# Designing a minibinder against a Betalipothrixvirus conjugal transfer protein

Target sequence: MDDRVYYLIKLLLYVAKQEKARVTPTKLQKIFFLLEKEKGIDLGLDFKPFIFGPSSDLLQDYVNKLVEMGEIEEKARGVRDVFTGFVIAYRRRYILKSEFTPNESDEEIMKFFKKWVRKSTDKILKYVYKKYPESFYHYPYRLFDPLFNSKKAKD

Starting binder sequence: DEEMDSVEFSPDEIVAKIKQFRDSHAGRLNPDIRAIVDFMIDEVRMNLLDSDDVADGLTLISEYLLDGHGAAAQ

In silico complex, binder last:
């Protein structure tokens, strides 16, 4: 396991805590994808196309290890249908638990994380869909065009 | 809503929630969105989507319905 990836996951969660932002599995995956694609930082995460965009099993392994070691915590919450009030799914988020001090040399990465962690998941997905459509399965993403092109009801 | 420790959800449990959503919105789901919902059920059964993915997908569908793109709006 690469110590740099462990550090960067904790750095993302540190920035998220400062911004009072939630980091779900989807946000974590997309932000790390964008880190590799747009900042040119090669972490060897081997992102592959999936239905809701790029996903890395390796990144998930790093996250799972941090949870196992107690350095981060995983909490779940019901997502409710705004029309019915029924719980329609459960969504996780990650919380930094260990003491953590950012390296002074990572100011640019922290600025990048701040930019993305503040955005809602749908805005991140729409950006990735528009700029990196090859990261969505070709056949299903045509099926999903109505969702990714729809206007957001509110921010 | 209250947070809890993470729990594992079986594919069947996740499918049941998607079907509940689909049935609750039967008159509001145009064919394009119904196809997406049915596709998500298939993907969950193949272990290609988990609860977090479904949360994202159903949230996107809910936003689509709030924008007035549902049933007769097509």
């Amino acid at each position: 396991m690469d110590d740099r990836v462990y550090y960067l996951i904790k750095l993302l969660l540190y920035v998220a805590k400062q911004e009072k932002a939630r980091v779900t599995p989807t946000k974590l995956q997309k932000i790390f994808f964008l880190l590799e694609k747009e900042k040119g930082i090669d972490l060897g995460l081997d992102f592959k196309p999936f239905i809701f965009g790029p996903s890395s099993d390796l990144l998930q392994d790093y996250v799972n290890k941090l949870v196992e070691m107690g350095e981060i915590e995983e909490k779940a919450r019901g997502v409710r249908d705004v029309f019915t009030g029924f719980v329609i799914a459960y969504r996780r988020r990650y919380i930094l638990k260990s003491e953590f001090t950012p390296n002074e040399s990572d100011e640019e990465i922290m600025k990048f994380f701040k930019k993305w962690v503040r955005k809602s998941t749908d805005k991140i997905l729409k950006y990735v869909y528009k700029k990196y459509p090859e990261s969505f399965y070709h056949y299903p993403y045509r099926l999903f065009d109505p969702l990714f092109n729809s206007k957001k009801a509110k921010d | 809503d209250e947070e809890m420790d993470s729990v594992e959800f079986s594919p069947d449990e996740i499918v049941a929630k998607i079907k509940q959503f689909r049935d609750s919105h039967a008159g509001r789901l145009n064919p394009d969105i119904r196809a997406i919902v049915d596709f998500m059920i298939d993907e969950v059964r193949m272990n290609l989507l988990d609860s977090d993915d479904v949360a994202d997908g159903l949230t996107l569908i809910s936003e689509y319905l709030l924008d007035g793109h549902g049933a007769a709006a097509q």

The site on this conjugal transfer protein includes strands carrying I88, Y90, R91 and R92, a loop with D81 and F83, and a hydrophobic helical patch around F144 and L147. The binder has 74 residues and three helices. All structures and binding changes here come from computation, not experiment.

Each variant is compared with the template, the best design so far. Residues belong to the binder unless marked as the target's.

## L65Y

Problem: What does L65Y, in helix 3, do to binding?

Solution: The variant is predicted to bind far more weakly. Leucine rests against target F83, whereas tyrosine moves to target L147 and hydrogen-bonds to its backbone. Neighbouring L66 also loses target V82. The new bond apparently cannot replace the hydrophobic fit against the loop.

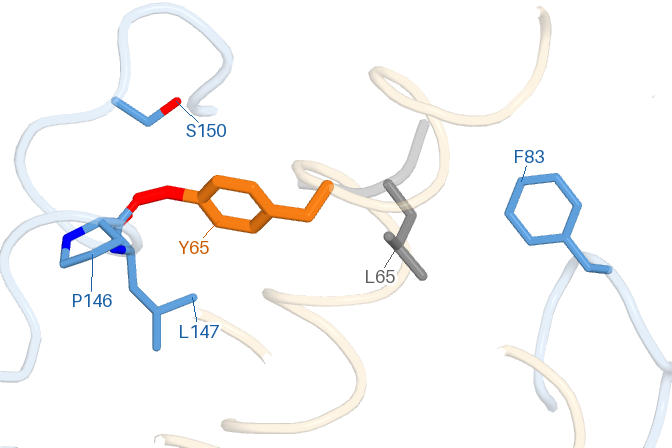
L65Y near target F83 and L147, with the old side chain gray, the new one orange and target residues blue. Only one of the repeated predictions is pictured each time, with dashes for its possible hydrogen bonds; the discussion ignores those that don't recur across predictions.

## K17I

Problem: How does K17I, in helix 1, fare?

Solution: Predicted binding is greatly reduced. Both side chains touch target I88, but F21 loses target D81 and S51 loses its hydrogen bond to target Y90. Hydrophobicity alone seems insufficient here, though the contacts do not explain so large a drop.

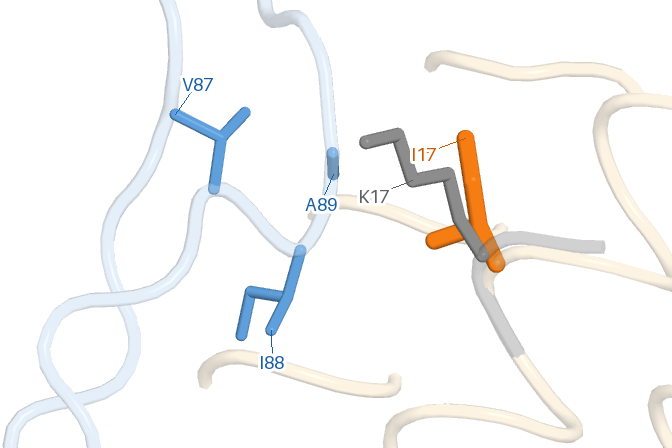
K17I beside target V87, I88 and A89.

## K17F, H25N and T59E

Problem: What follows from K17F and H25N in helix 1, with T59E in helix 3?

Solution: Predicted binding is improved, and this variant becomes the template. Phenylalanine extends position 17's contact from target I88 to V87 and Y90. N25 keeps histidine's hydrogen bond to target D81 but leaves target F83, which R28 now touches. E59 turns a hydrogen bond with target R91 into a salt bridge. Broader hydrophobic coverage and charge pairing are both plausible causes, but neither is isolated.

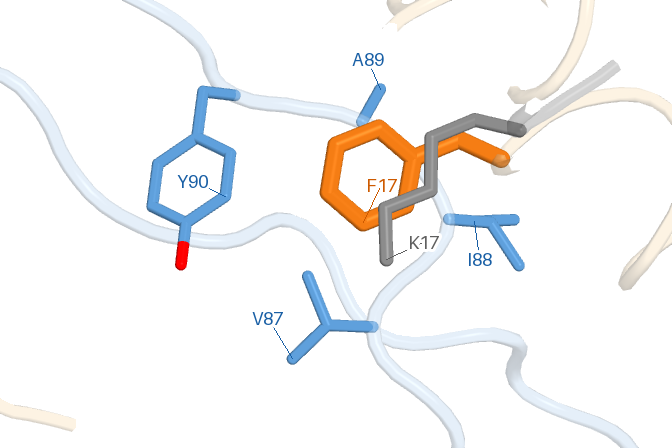
K17F beside target V87, I88 and Y90.

## F17I, S62G and D67N

Problem: What happens when F17I joins S62G and D67N in helix 3?

Solution: The variant scores far below the template. Isoleucine keeps target I88 but loses V87 and Y90. Glycine gives up serine's faint contact with target V82 and F83 and may loosen the helix. N67 adds a backbone hydrogen bond to target A153. The loss echoes K17I, although these mutations cannot be separated here.

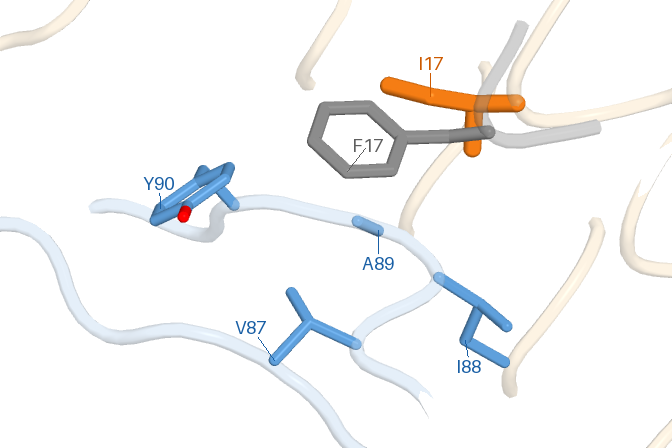
F17I beside target V87, I88 and Y90.

## F9R, N25D and R28E

Problem: How does the binder respond to F9R in its opening loop, with N25D and R28E in helix 1?

Solution: It is expected to be a much weaker binder, and the model cannot place it reliably. In the template, F9 touches target Y90, N25 hydrogen-bonds to target D81, and R28 lies against target F83. New acids near target D81 could be repelled, but this remains conjecture.

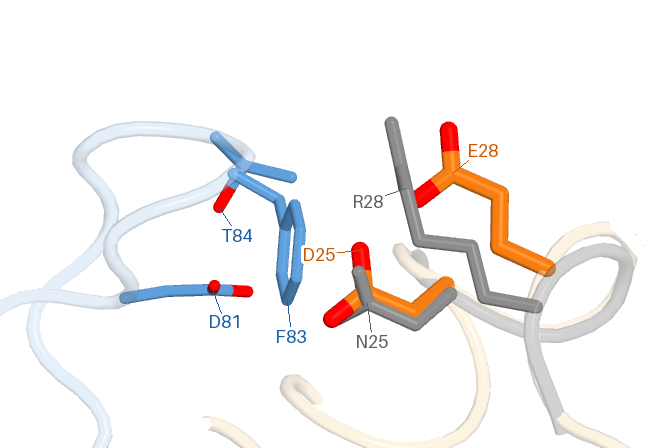
N25D and R28E laid onto the template's pose, near target D81 and F83.

## D1W, E43R and D52E

Problem: What do D1W at the N-terminus, E43R in helix 2 and D52E in helix 3 do together?

Solution: The variant is predicted to bind more weakly. W1 forfeits the salt bridge to target R80, and position 43 trades a marginal contact with target I51 for one with Y139. The longer E52 pairs with target R91 as well as R92, but E3 and D50 lose salt bridges to target R22 and R92, respectively. Disturbed charge pairing may be the cost.

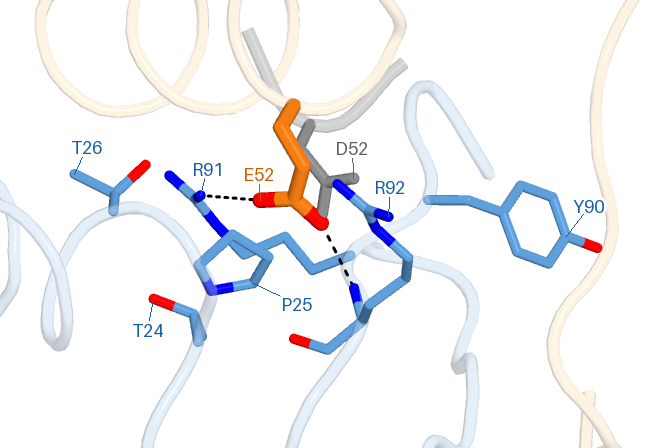
D52E near target P25, R91 and R92.

## E59T, L60M and L66A

Problem: How do E59T, L60M and L66A, all in helix 3, compare with the template?

Solution: Predicted binding is reduced. T59 replaces the salt bridge to target R91 with a hydrogen bond. M60 reaches target L125 and K126 but leaves F52. Alanine loses leucine's contact with target V82 and only grazes F83. Any of these losses could contribute.

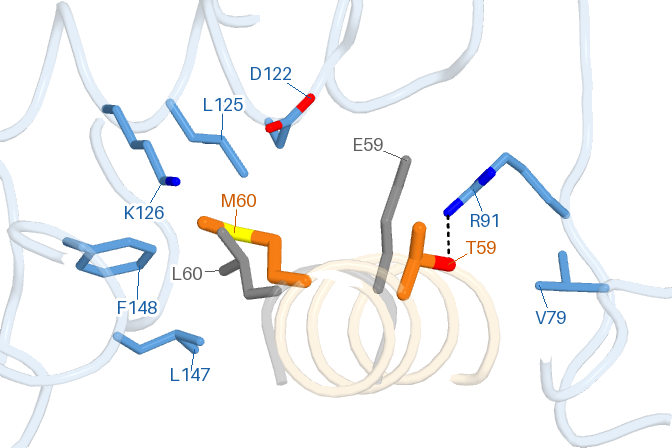
L60M and E59T near target R91, L125, K126 and L147.

## D67N

Problem: What does D67N do alone?

Solution: Predicted binding is essentially unchanged. Asparagine keeps the contact with target K152 and adds a backbone hydrogen bond to target A153, to no evident benefit. The earlier triple mutant's drop therefore probably arose from F17I, S62G or both.

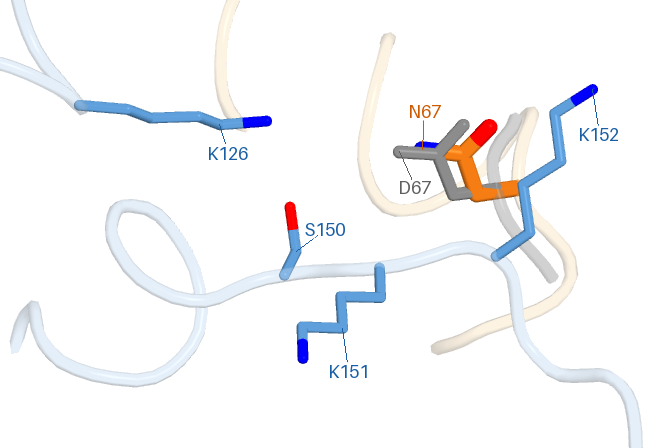
D67N near target K151 and K152.

## L60T

Problem: What is the effect of L60T in helix 3?

Solution: The variant is expected to be a weaker binder. Leucine spans target F52, D122, L147 and F148, while threonine retains only L147 and F148. The shorter, more polar side chain probably underfills this largely hydrophobic pocket.

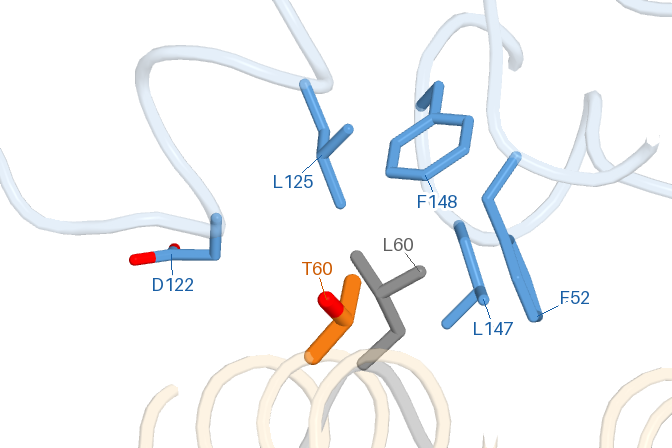
L60T among target F52, D122, L147 and F148.

## S51N

Problem: How does S51N, at the start of helix 3, fare?

Solution: It scores below the template. Asparagine preserves serine's hydrogen bond to the backbone of target Y90 and adds contact with that residue. The contacts do not explain the loss, though partly burying a polar amide may be costly.

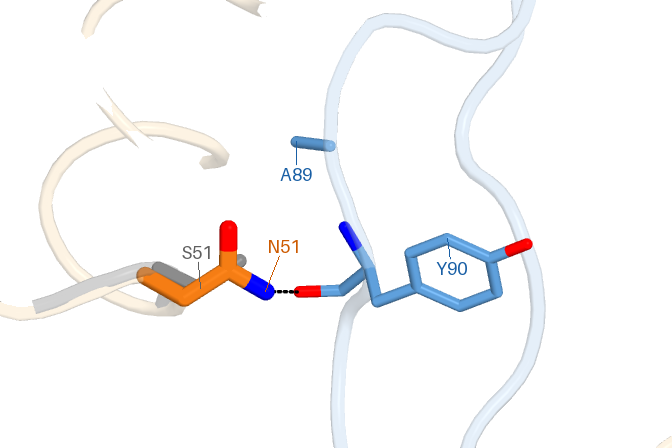
S51N beside target A89 and Y90.

## M4W, A55Y and L60K

Problem: What comes of M4W in the opening loop, with A55Y and L60K in helix 3?

Solution: Predicted binding is greatly reduced, and no dependable arrangement of the complex emerges. In the template, M4 lies against target A76 and Y90, A55 sits close to target R91, and L60 occupies the hydrophobic pocket. Large rings may crowd the first two sites, and lysine may bury a charge at the third.

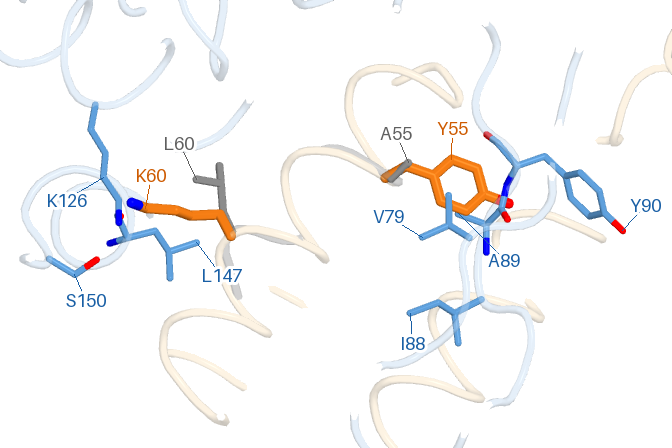
A55Y and L60K laid onto the template's pose, near target I88, Y90 and L147.

## S51M

Problem: What does S51M, at the start of helix 3, do?

Solution: The variant is predicted to bind more tightly and becomes the template. Methionine gives up the hydrogen bond to target Y90 and lies against target A89 and Y90, while S24 gains contact with target F86. Since asparagine kept that bond and scored lower, flexible nonpolar contact appears more valuable here.

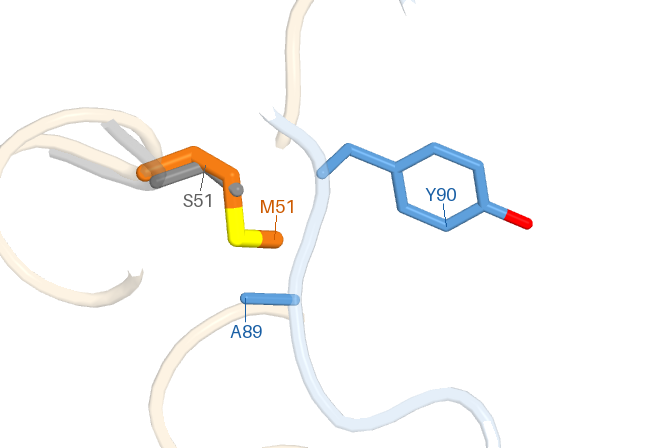
S51M beside target A89 and Y90.

## F21Y

Problem: How does F21Y, in helix 1, affect binding?

Solution: It scores level with the template, which is kept. Both rings touch target D81 and I88, and the added hydroxyl finds no hydrogen-bond partner on the target.

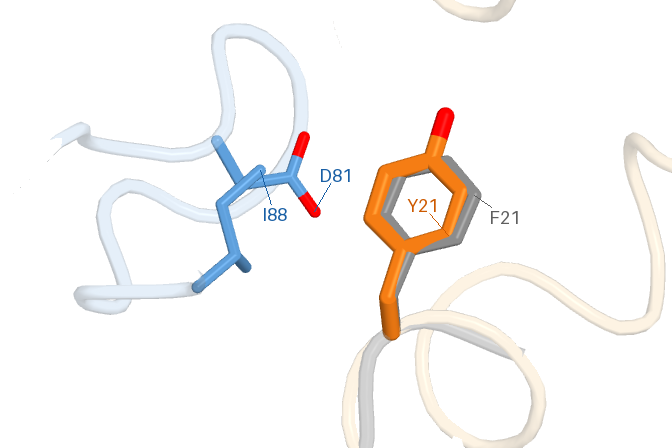
F21Y beside target D81 and I88.

## L48R

Problem: What follows from L48R, in the loop before helix 3?

Solution: Predicted binding stays about the same. Leucine only brushes target F50, and arginine only brushes target F50 and Y137. This peripheral position probably has enough solvent exposure to accommodate a charge.

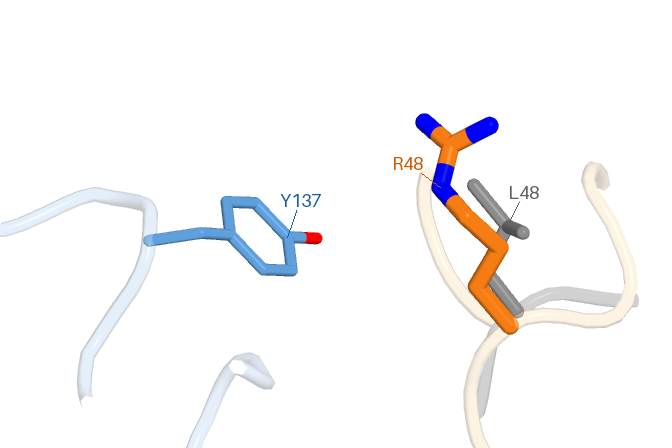
L48R near target Y137.

## F9Y, F21Y and L48R

Problem: What happens when F9Y, in the opening loop, is combined with F21Y and L48R?

Solution: The variant is expected to bind about as well as the template. Y9 keeps phenylalanine's contact with target Y90, Y21 still meets target D81 and I88, and R48 stays marginal. Both aromatic positions seem to tolerate a hydroxyl.

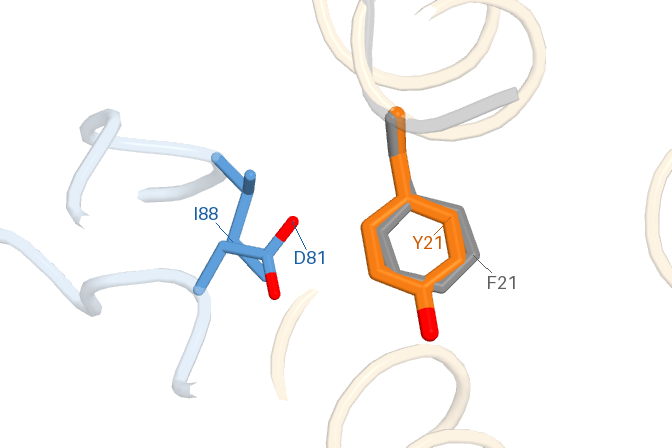
F21Y beside target D81 and I88.

## S6A

Problem: What is the effect of S6A in the opening loop?

Solution: Predicted binding hardly moves. Alanine loses serine's hydrogen bond to target E74 but still touches target E74 and R92. That bond apparently contributes little, perhaps because water competes for it.

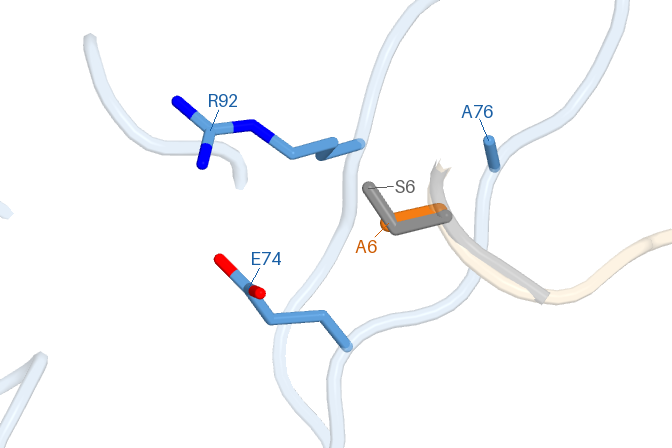
S6A near target E74 and R92.

## E2P

Problem: How does E2P, near the N-terminus, fare?

Solution: It scores much like the template. Glutamate merely skims target A76, and proline skims target A76 and R77. Neither the charge nor backbone flexibility seems important here.

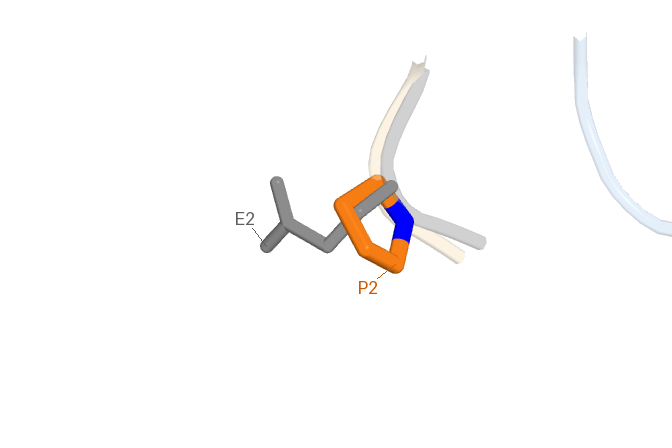
E2P, with no target residue close enough to draw.

## L65I

Problem: What does L65I do in helix 3?

Solution: Predicted binding is effectively unchanged. Isoleucine preserves the contact with target F83 that tyrosine lost, suggesting that this spot suits a medium-sized aliphatic side chain.

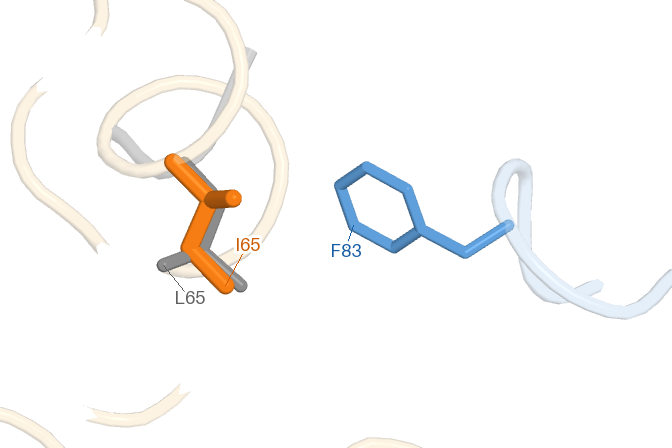
L65I beside target F83.

## G27A

Problem: How does G27A, in helix 1, affect binding?

Solution: The variant scores about the same as the template. Neither residue makes lasting contact with the target, and alanine's greater helix propensity brings no visible gain.

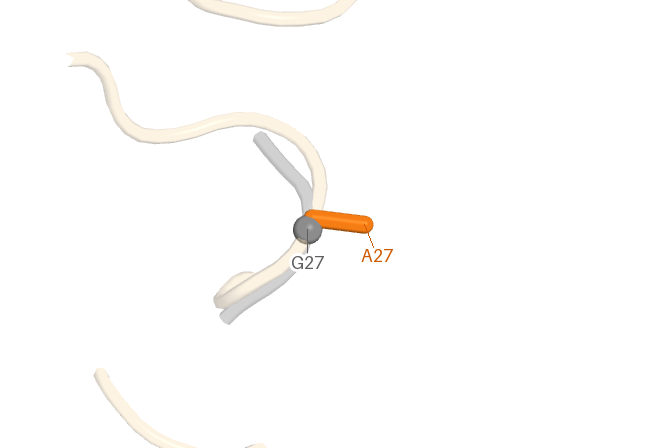
G27A, with no target residue close enough to draw.

## The final design

The best design carries K17F, H25N, T59E and S51M. It is predicted to bind far more tightly than the starting binder, with a confidently modelled interface.

Final sequence: DEEMDSVEFSPDEIVAFIKQFRDSNAGRLNPDIRAIVDFMIDEVRMNLLDMDDVADGLELISEYLLDGHGAAAQ

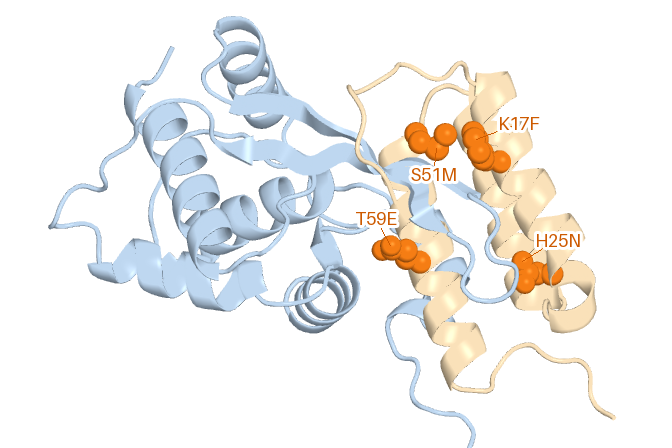
The final complex, with the target pale blue, the binder pale orange and side chains that differ from the start as orange spheres.

## What this target wants

The predictions favor hydrophobic side chains of the right shape. The clearest single-mutation evidence supports methionine at 51 against target A89 and Y90, leucine at 60 near target F52 and F148, and leucine or isoleucine at 65 against target F83. Phenylalanine at 17, across target V87, I88 and Y90, is supported only in combination. Positions 9 and 21 accept phenylalanine or tyrosine. I36 and F39 cover target L143 and F144, but were never varied.

Around these contacts, the best model pairs acids with target arginines: D52 with R92, and D56 and E59 with R91. Neutral N25 hydrogen-bonds to target D81.

The predictions disfavor isoleucine at 17, asparagine at 51, threonine at 60 and tyrosine at 65. More tentatively, they argue against acids near target D81, bulky rings at 4 and 55, and a charge at 60. An added hydrogen bond alone is no assurance of better predicted binding.